# A minibinder against an ABM domain-containing protein

Our target is an ABM domain-containing protein, or possibly one domain of it: MSVALMWEARAEAGRGPELLDWARAQALEPPPVRRETFRAPQDRVLVITWWDAPYEAEVPELPAPPPELVSRPPHRWRFEPAD

Our starting minibinder has 71 residues: SNNTYTYRARNENTGKTYIFRVPKSLTSKELLKIADKLAKLEEEVGEDSEAAAIIRLLEGIVLAILALKKQ

Here is the predicted structure of the unmutated complex.
Amino acid sequence: MSVALMWEARAEAGRGPELLDWARAQALEPPPVRRETFRAPQDRVLVITWWDAPYEAEVPELPAPPPELVSRPPHRWRFEPAD
Amino acid sequence: SNNTYTYRARNENTGKTYIFRVPKSLTSKELLKIADKLAKLEEEVGEDSEAAAIIRLLEGIVLAILALKKQ
């Protein structure tokens, strides 16, 4: 019974490390059960959080990043085991 | 099934839903290769396309499975 949220953003060219630092600095309250942050190709950053909550629950999310730091709005998904 | 990780997913920007199945037999090394291939495939398709959105979602699910296998 664990819903995961995935936040994915693409930095302006060459600003991936800056976006990564920004994403890592964002506190979530209450904190998730688990939080993982990944650098991906093309200056992308993914943050996955797991929550002890029903699939449909509203859970904390990262705020909008500084608009000058990203090339597009973040993509957001939720997922859970379907069994 | 017992042979796959099955996930349901929803794009929070569009409300579209998906079912993904990932074979349980895949090793961490194979999952890393799949994540790399998905990132490269995402580059080849249009950034704002539905195909790119699906590829990013699957990339995330693969990375989530990797994270859960490691700790």

The site is mostly β-sheet. The binder's first strand pairs with the target's backbone from Arg76 to Ala82. Its second helix lies across target Trp77, Phe79, Phe38 and Trp50, while its first helix reaches target Pro41, Gln42 and Arg44.

Every structure and outcome here comes from computation, with nothing measured in a lab. Each mutant is built on, and compared with, the best design so far, which we call the baseline.

## The paired strand and the second helix

We begin with A9K+E12K+N13F+A67I, which is predicted to diminish binding greatly. In the baseline, binder Ala9 rests on target Phe79, binder Glu12 and Asn13 hydrogen-bond to target Arg76, and binder Ala67 meets target Arg34 and Glu36. The mutant cannot be placed reliably, so we cannot tell which interactions fail.

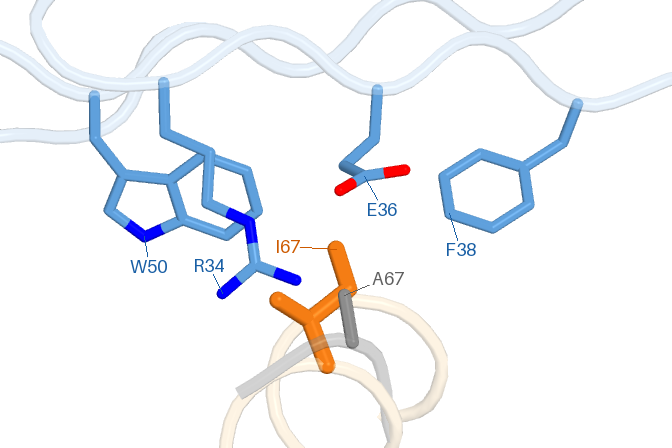
A67I, overlaid on the baseline pose, with the old side chain gray, the new one orange, and target Arg34, Glu36, Phe38 and Trp50 blue. Only one of the repeated predictions is pictured each time, with dashes for its possible hydrogen bonds; the text goes by what most predictions agree on, which may be fewer bonds.

With R8Q+R56I+L57F+E59P, predicted affinity falls steeply. Binder Gln8 keeps the backbone pairing with target Glu80 but loses the salt bridge. The three helix positions let go of target Glu8, His75, Trp77 and Arg44, and the binder shifts. Proline may distort the helix, though its effect is not isolated.

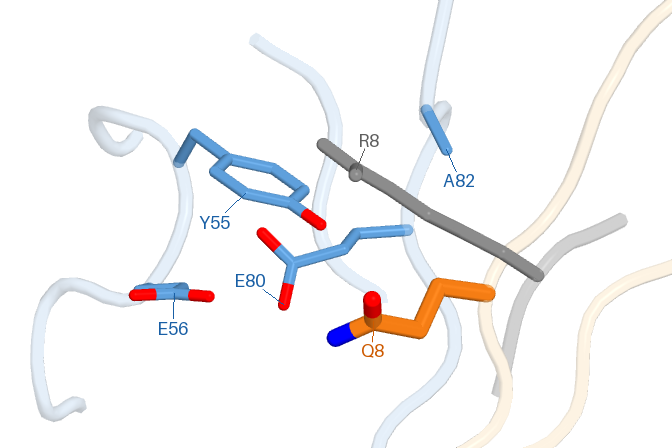
R8Q beside target Tyr55, Glu56, Glu80 and Ala82.

Y7W+N11M+E12G+E59Q is expected to be a much weaker binder. Binder Trp7 and Met11 keep their predecessors' partners. Gly12, however, has no side chain to pair with target Arg78, and binder Gln59 trades a salt bridge to target Arg44 for a hydrogen bond. Those missing charge pairs plausibly contribute.

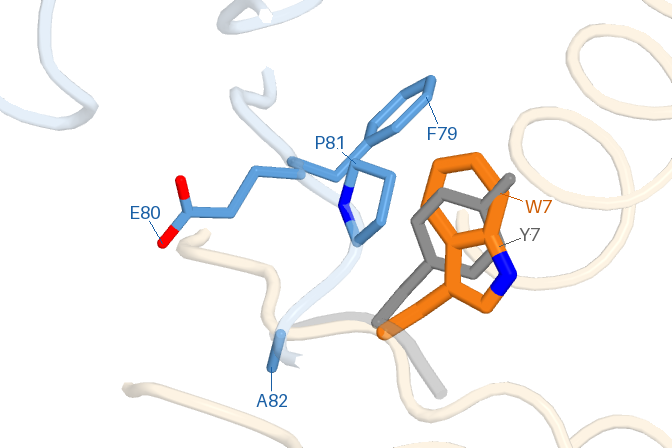
Y7W beside target Phe79, Glu80 and Pro81.

For A9F+N11S+R56K+L57K, predicted affinity decreases sharply. Binder Phe9 still meets target Phe79 and both lysines reach target Trp77, but binder Ser11 only grazes that ring. Binder Arg8 also leaves target Tyr55, and binder Arg10 loses its salt bridge to target Glu56, suggesting a less well seated strand.

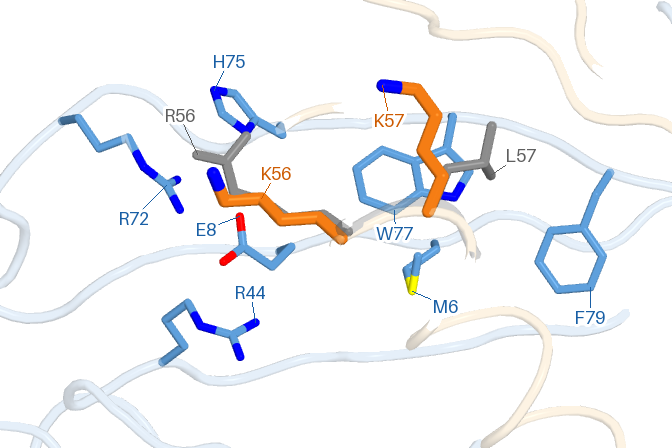
R56K+L57K near target Glu8, Arg72, His75 and Trp77.

## The helix end and the polar rim

I19V+L66Y+A67V+L68E is predicted to boost binding. Binder positions 19 and 66 have no lasting contact with the target before or after. Near the end of the second helix, Val67 replaces alanine's backbone hydrogen bond to target Arg34 with packing across target Arg34, Glu36 and Trp50, while binder Glu68 largely withdraws from that tryptophan. Valine's branched side chain may fill this patch better, but the credit belongs to the set. All four replacements enter the baseline.

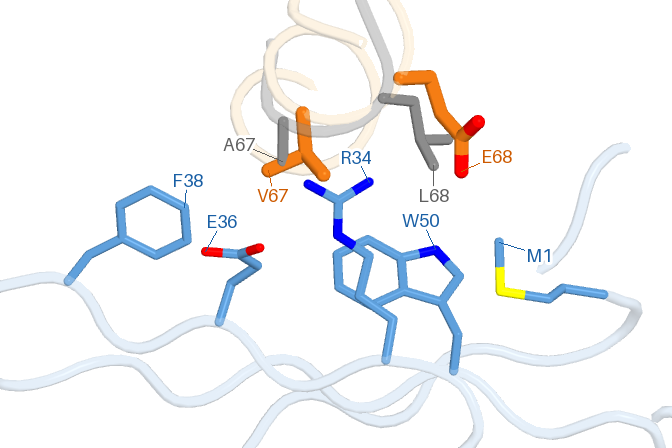
A67V+L68E near target Arg34, Glu36 and Trp50.

Next is N11D+E42L, and predicted affinity rises. Binder Asp11 stays against target Trp77 and adds a hydrogen bond to target His75, while neighboring binder Asn13 gains contacts with target Pro74 and His75. On the first helix, Leu42 lies against target Arg44, which the glutamate only brushed. A carboxylate is a good hydrogen-bond acceptor, and leucine can suit arginine's hydrocarbon stem, so either could help. We carry both forward.

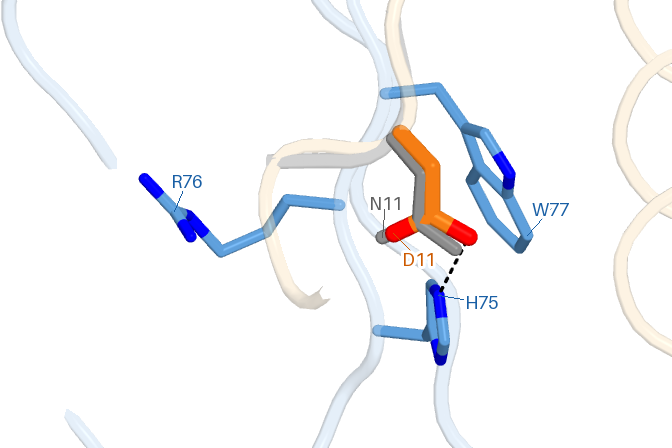
N11D beside target His75, Arg76 and Trp77.

E47D+I61V leaves predicted affinity about the same. Binder Asp47, in a loop, retains the salt bridges to target Arg10 and Arg72, and binder Val61 still touches target Phe79. Shorter side chains of the same character seem tolerated here, but the baseline stays as it is.

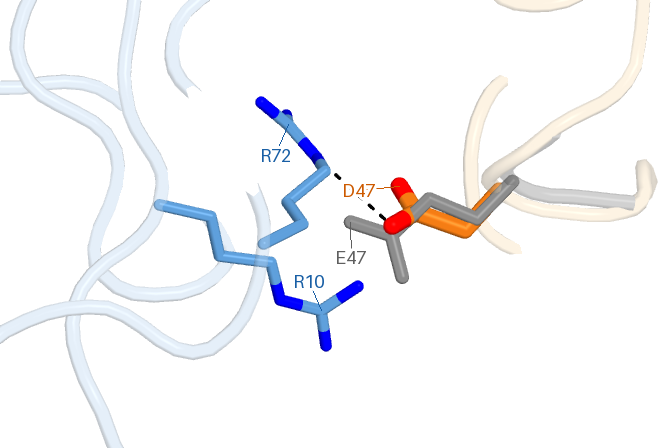
E47D with target Arg10 and Arg72.

Predicted affinity falls a long way with R10E+A39K+A53K+I61V. Binder Glu10 keeps its backbone bonds but loses the salt bridge to target Glu56. Binder Lys39 gives up a backbone bond to target Gln42, Lys53 hardly reaches target Trp77, and Val61 stays on target Phe79. Binder Asp11 also separates from target His75. Charge reversal is a tempting explanation, but these losses cannot be weighed separately.

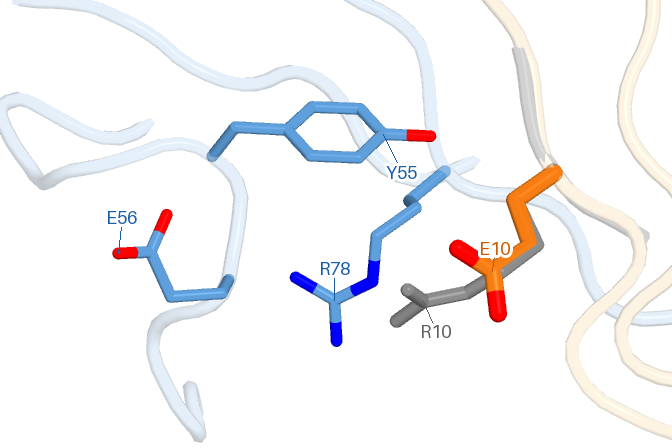
R10E with target Tyr55, Glu56 and Arg78.

D11N+F20I+E44K+G46D is expected to bind about as well as the baseline, and is not kept. Restoring binder Asn11 removes the bond to target His75, while the other three positions stay off the interface. Binder Tyr18 and Ala53 pick up target Trp77, so either that bond matters little or other changes compensate.

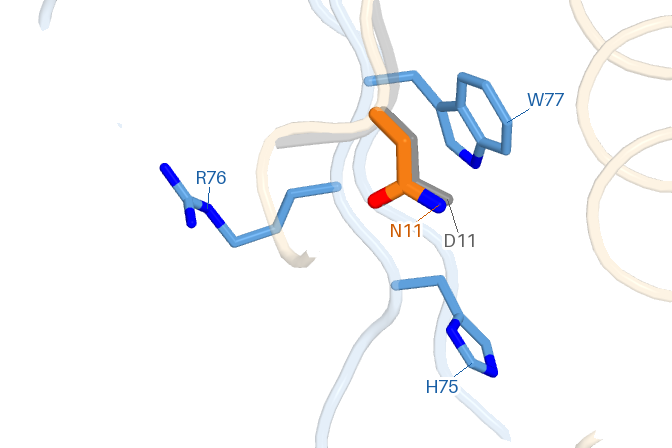
D11N beside target His75, Arg76 and Trp77.

## Around target Trp77 and Phe79

R8Y+N13S+R56W+L57F is predicted to diminish binding. Binder Trp56 and Phe57 both contact target Trp77, but removing the two arginines costs salt bridges to target Glu80 and Glu8. Binder Ser13 also loses asparagine's bonds to the backbone of target Pro74 and Arg76. Extra aromatic surface apparently does not repay these polar losses.

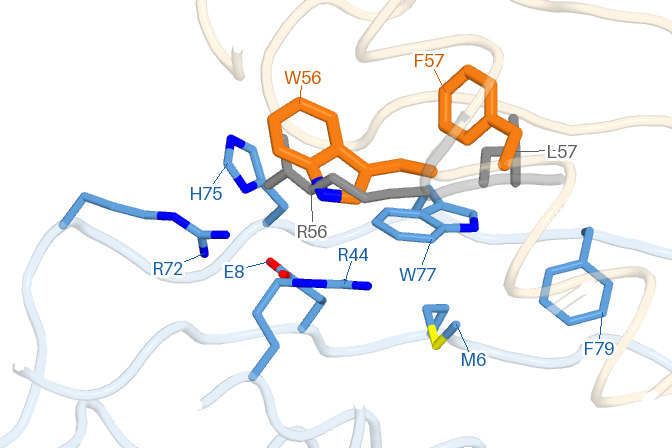
R56W+L57F near target Glu8, His75 and Trp77.

With R8Y+A9M, predicted affinity decreases. Binder Met9 spans target Trp77 and Phe79, yet binder Tyr8 lacks arginine's salt bridge to target Glu80 and its contact with target Tyr55. The lost charge, the added bulk, or both may be responsible.

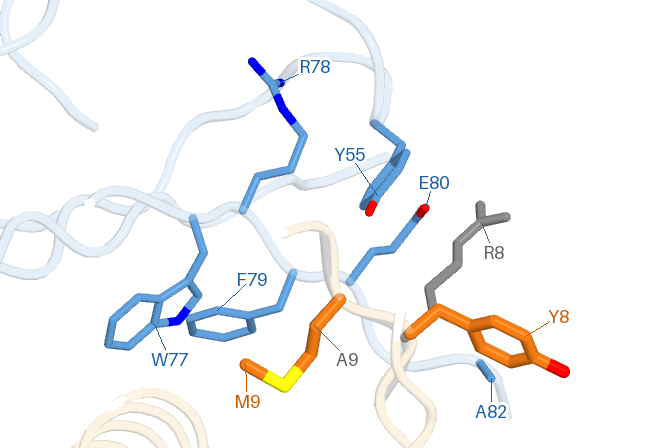
R8Y+A9M near target Tyr55, Trp77, Phe79 and Glu80.

S1L+A39N+G60Y+I61F is expected to be a far weaker binder. Binder Tyr60 reaches target Met6, Glu8, Leu46 and Trp77, where glycine made only glancing contact with the sheet. Binder Phe61 stays on target Phe79, Asn39 bonds to target Arg44, and Leu1 is free of the target. Meanwhile, binder Ala9 leaves target Phe79 and Asp11 loses its bond to target His75. Perhaps bulk beneath the helix pushes the strand out of place.

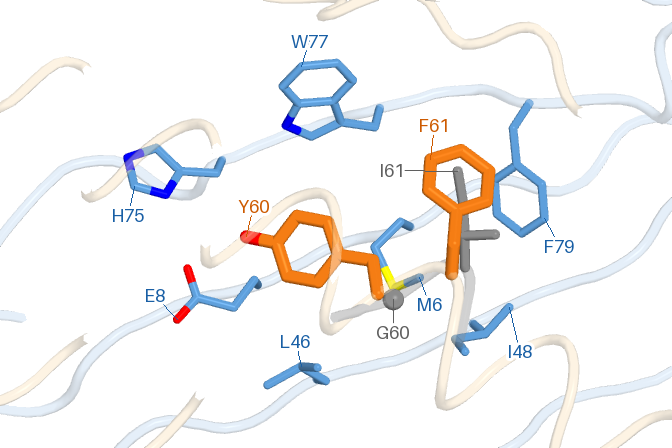
G60Y+I61F near target Met6, Glu8, Leu46, Trp77 and Phe79.

## The strand and the loops

For D11G+E12F, predicted affinity falls. Binder Gly11 abandons target His75 and Trp77. Binder Phe12 still touches that tryptophan, but has neither the backbone pairing with target Arg76 nor the salt bridge to target Arg78. This end of the strand probably loosens.

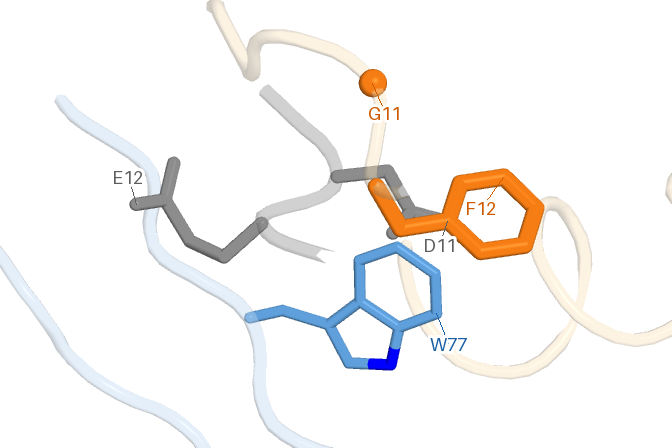
D11G+E12F beside target Trp77, with the old binder overlaid on the new pose.

T4A+A9M is predicted to diminish binding. Binder Thr4 only skims target Asp83, a touch alanine loses, and binder Met9 remains on target Phe79. Nearby, binder Thr6 loses its bond to target Asp83 and Arg8 leaves target Ala82. Crowding at position 9 would fit every larger residue tried there, though none is tested alone.

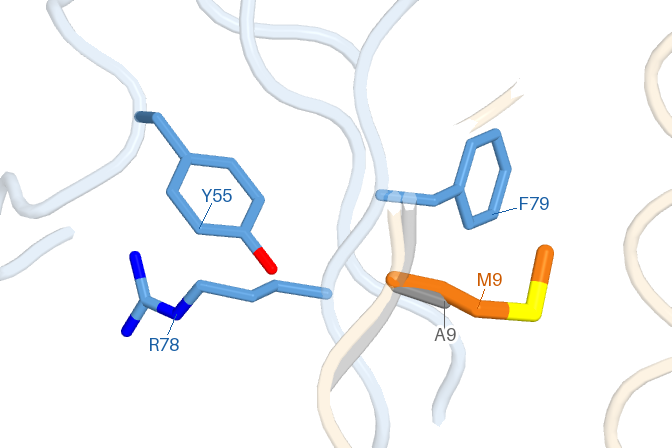
A9M with target Tyr55, Arg78 and Phe79.

With R10D+L42Q, predicted affinity holds roughly steady, and we keep the baseline. Binder Asp10 loses the salt bridge to target Glu56 but adds a hydrogen bond and packing with target Tyr55. Binder Gln42 leaves target Arg44 and bonds to the target's own Gln42. New salt bridges, including binder Glu12 to target Arg76, may compensate. So an acid at binder position 10 can be tolerated, which cautions against blaming charge alone for the mutant containing R10E.

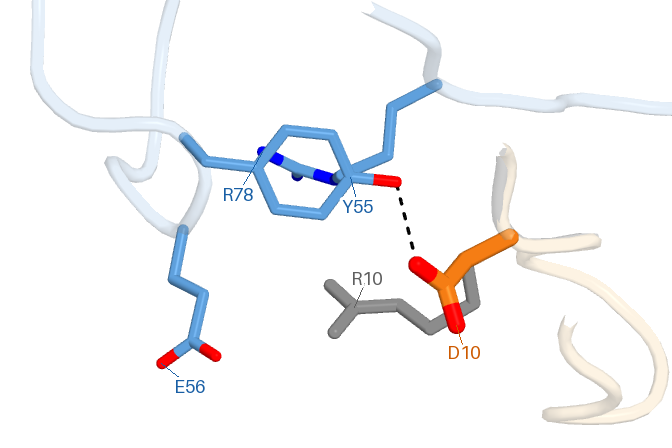
R10D with target Tyr55, Glu56 and Arg78.

For N13Q+E47R+L57T+E68I, predicted affinity decreases greatly. Binder Gln13 preserves the bonds to the target backbone, Thr57 still meets target Trp77, and Ile68 loses only a faint touch on target Trp50. The clearest change is at binder position 47, where both salt bridges disappear. Target Arg10 and Arg72 probably repel the incoming arginine, although the other replacements may contribute.

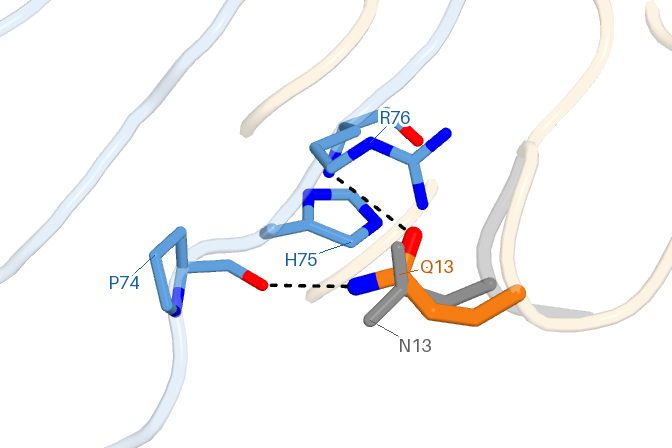
N13Q beside target Pro74, His75 and Arg76.

## The whole interface

The best design carries N11D+I19V+E42L+L66Y+A67V+L68E. Its predicted affinity is far above that of the start, and its interface is modelled with confidence.

Here is its sequence: SNNTYTYRARDENTGKTYVFRVPKSLTSKELLKIADKLAKLLEEVGEDSEAAAIIRLLEGIVLAIYVEKKQ

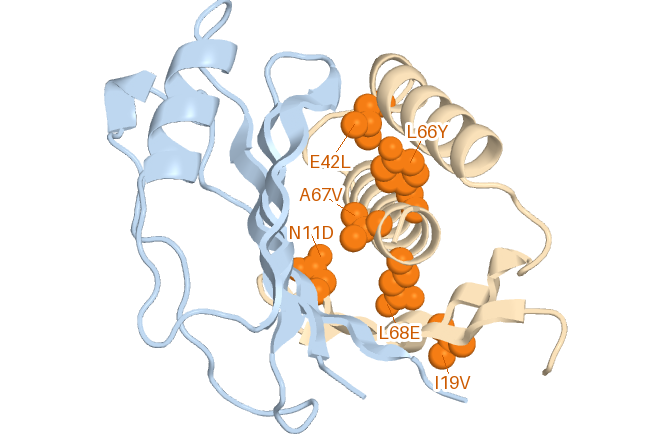
The final complex, with the target pale blue, the binder pale orange, and side chains that differ from the start as orange spheres.

So what does this target want? Because the replacements come in groups, our answers are inferences. The predictions favor a well-paired binder strand, with an aromatic at position 7 against target Phe79 and Pro81, arginine at 8 for target Glu80, and a small alanine at 9. They favor aspartate or asparagine at 11, glutamate at 12 for target Arg78, and an amide at 13 to bond with the target backbone. Binder positions 10 and 42 look more forgiving.

Over the sheet, they favor aliphatic side chains at binder positions 57, 61, 63 and 64, and valine at 67, covering target Trp77, Phe79, Phe38 and Trp50. Around that patch, they favor matched charges: an acid at binder position 47 for target Arg10 and Arg72, arginine at 56 for target Glu8, and glutamate at 59 for target Arg44. They disfavor combinations that strip away these charge pairs, add bulk at binder position 9 or 60, or put glycine at the strand's end or proline in the second helix.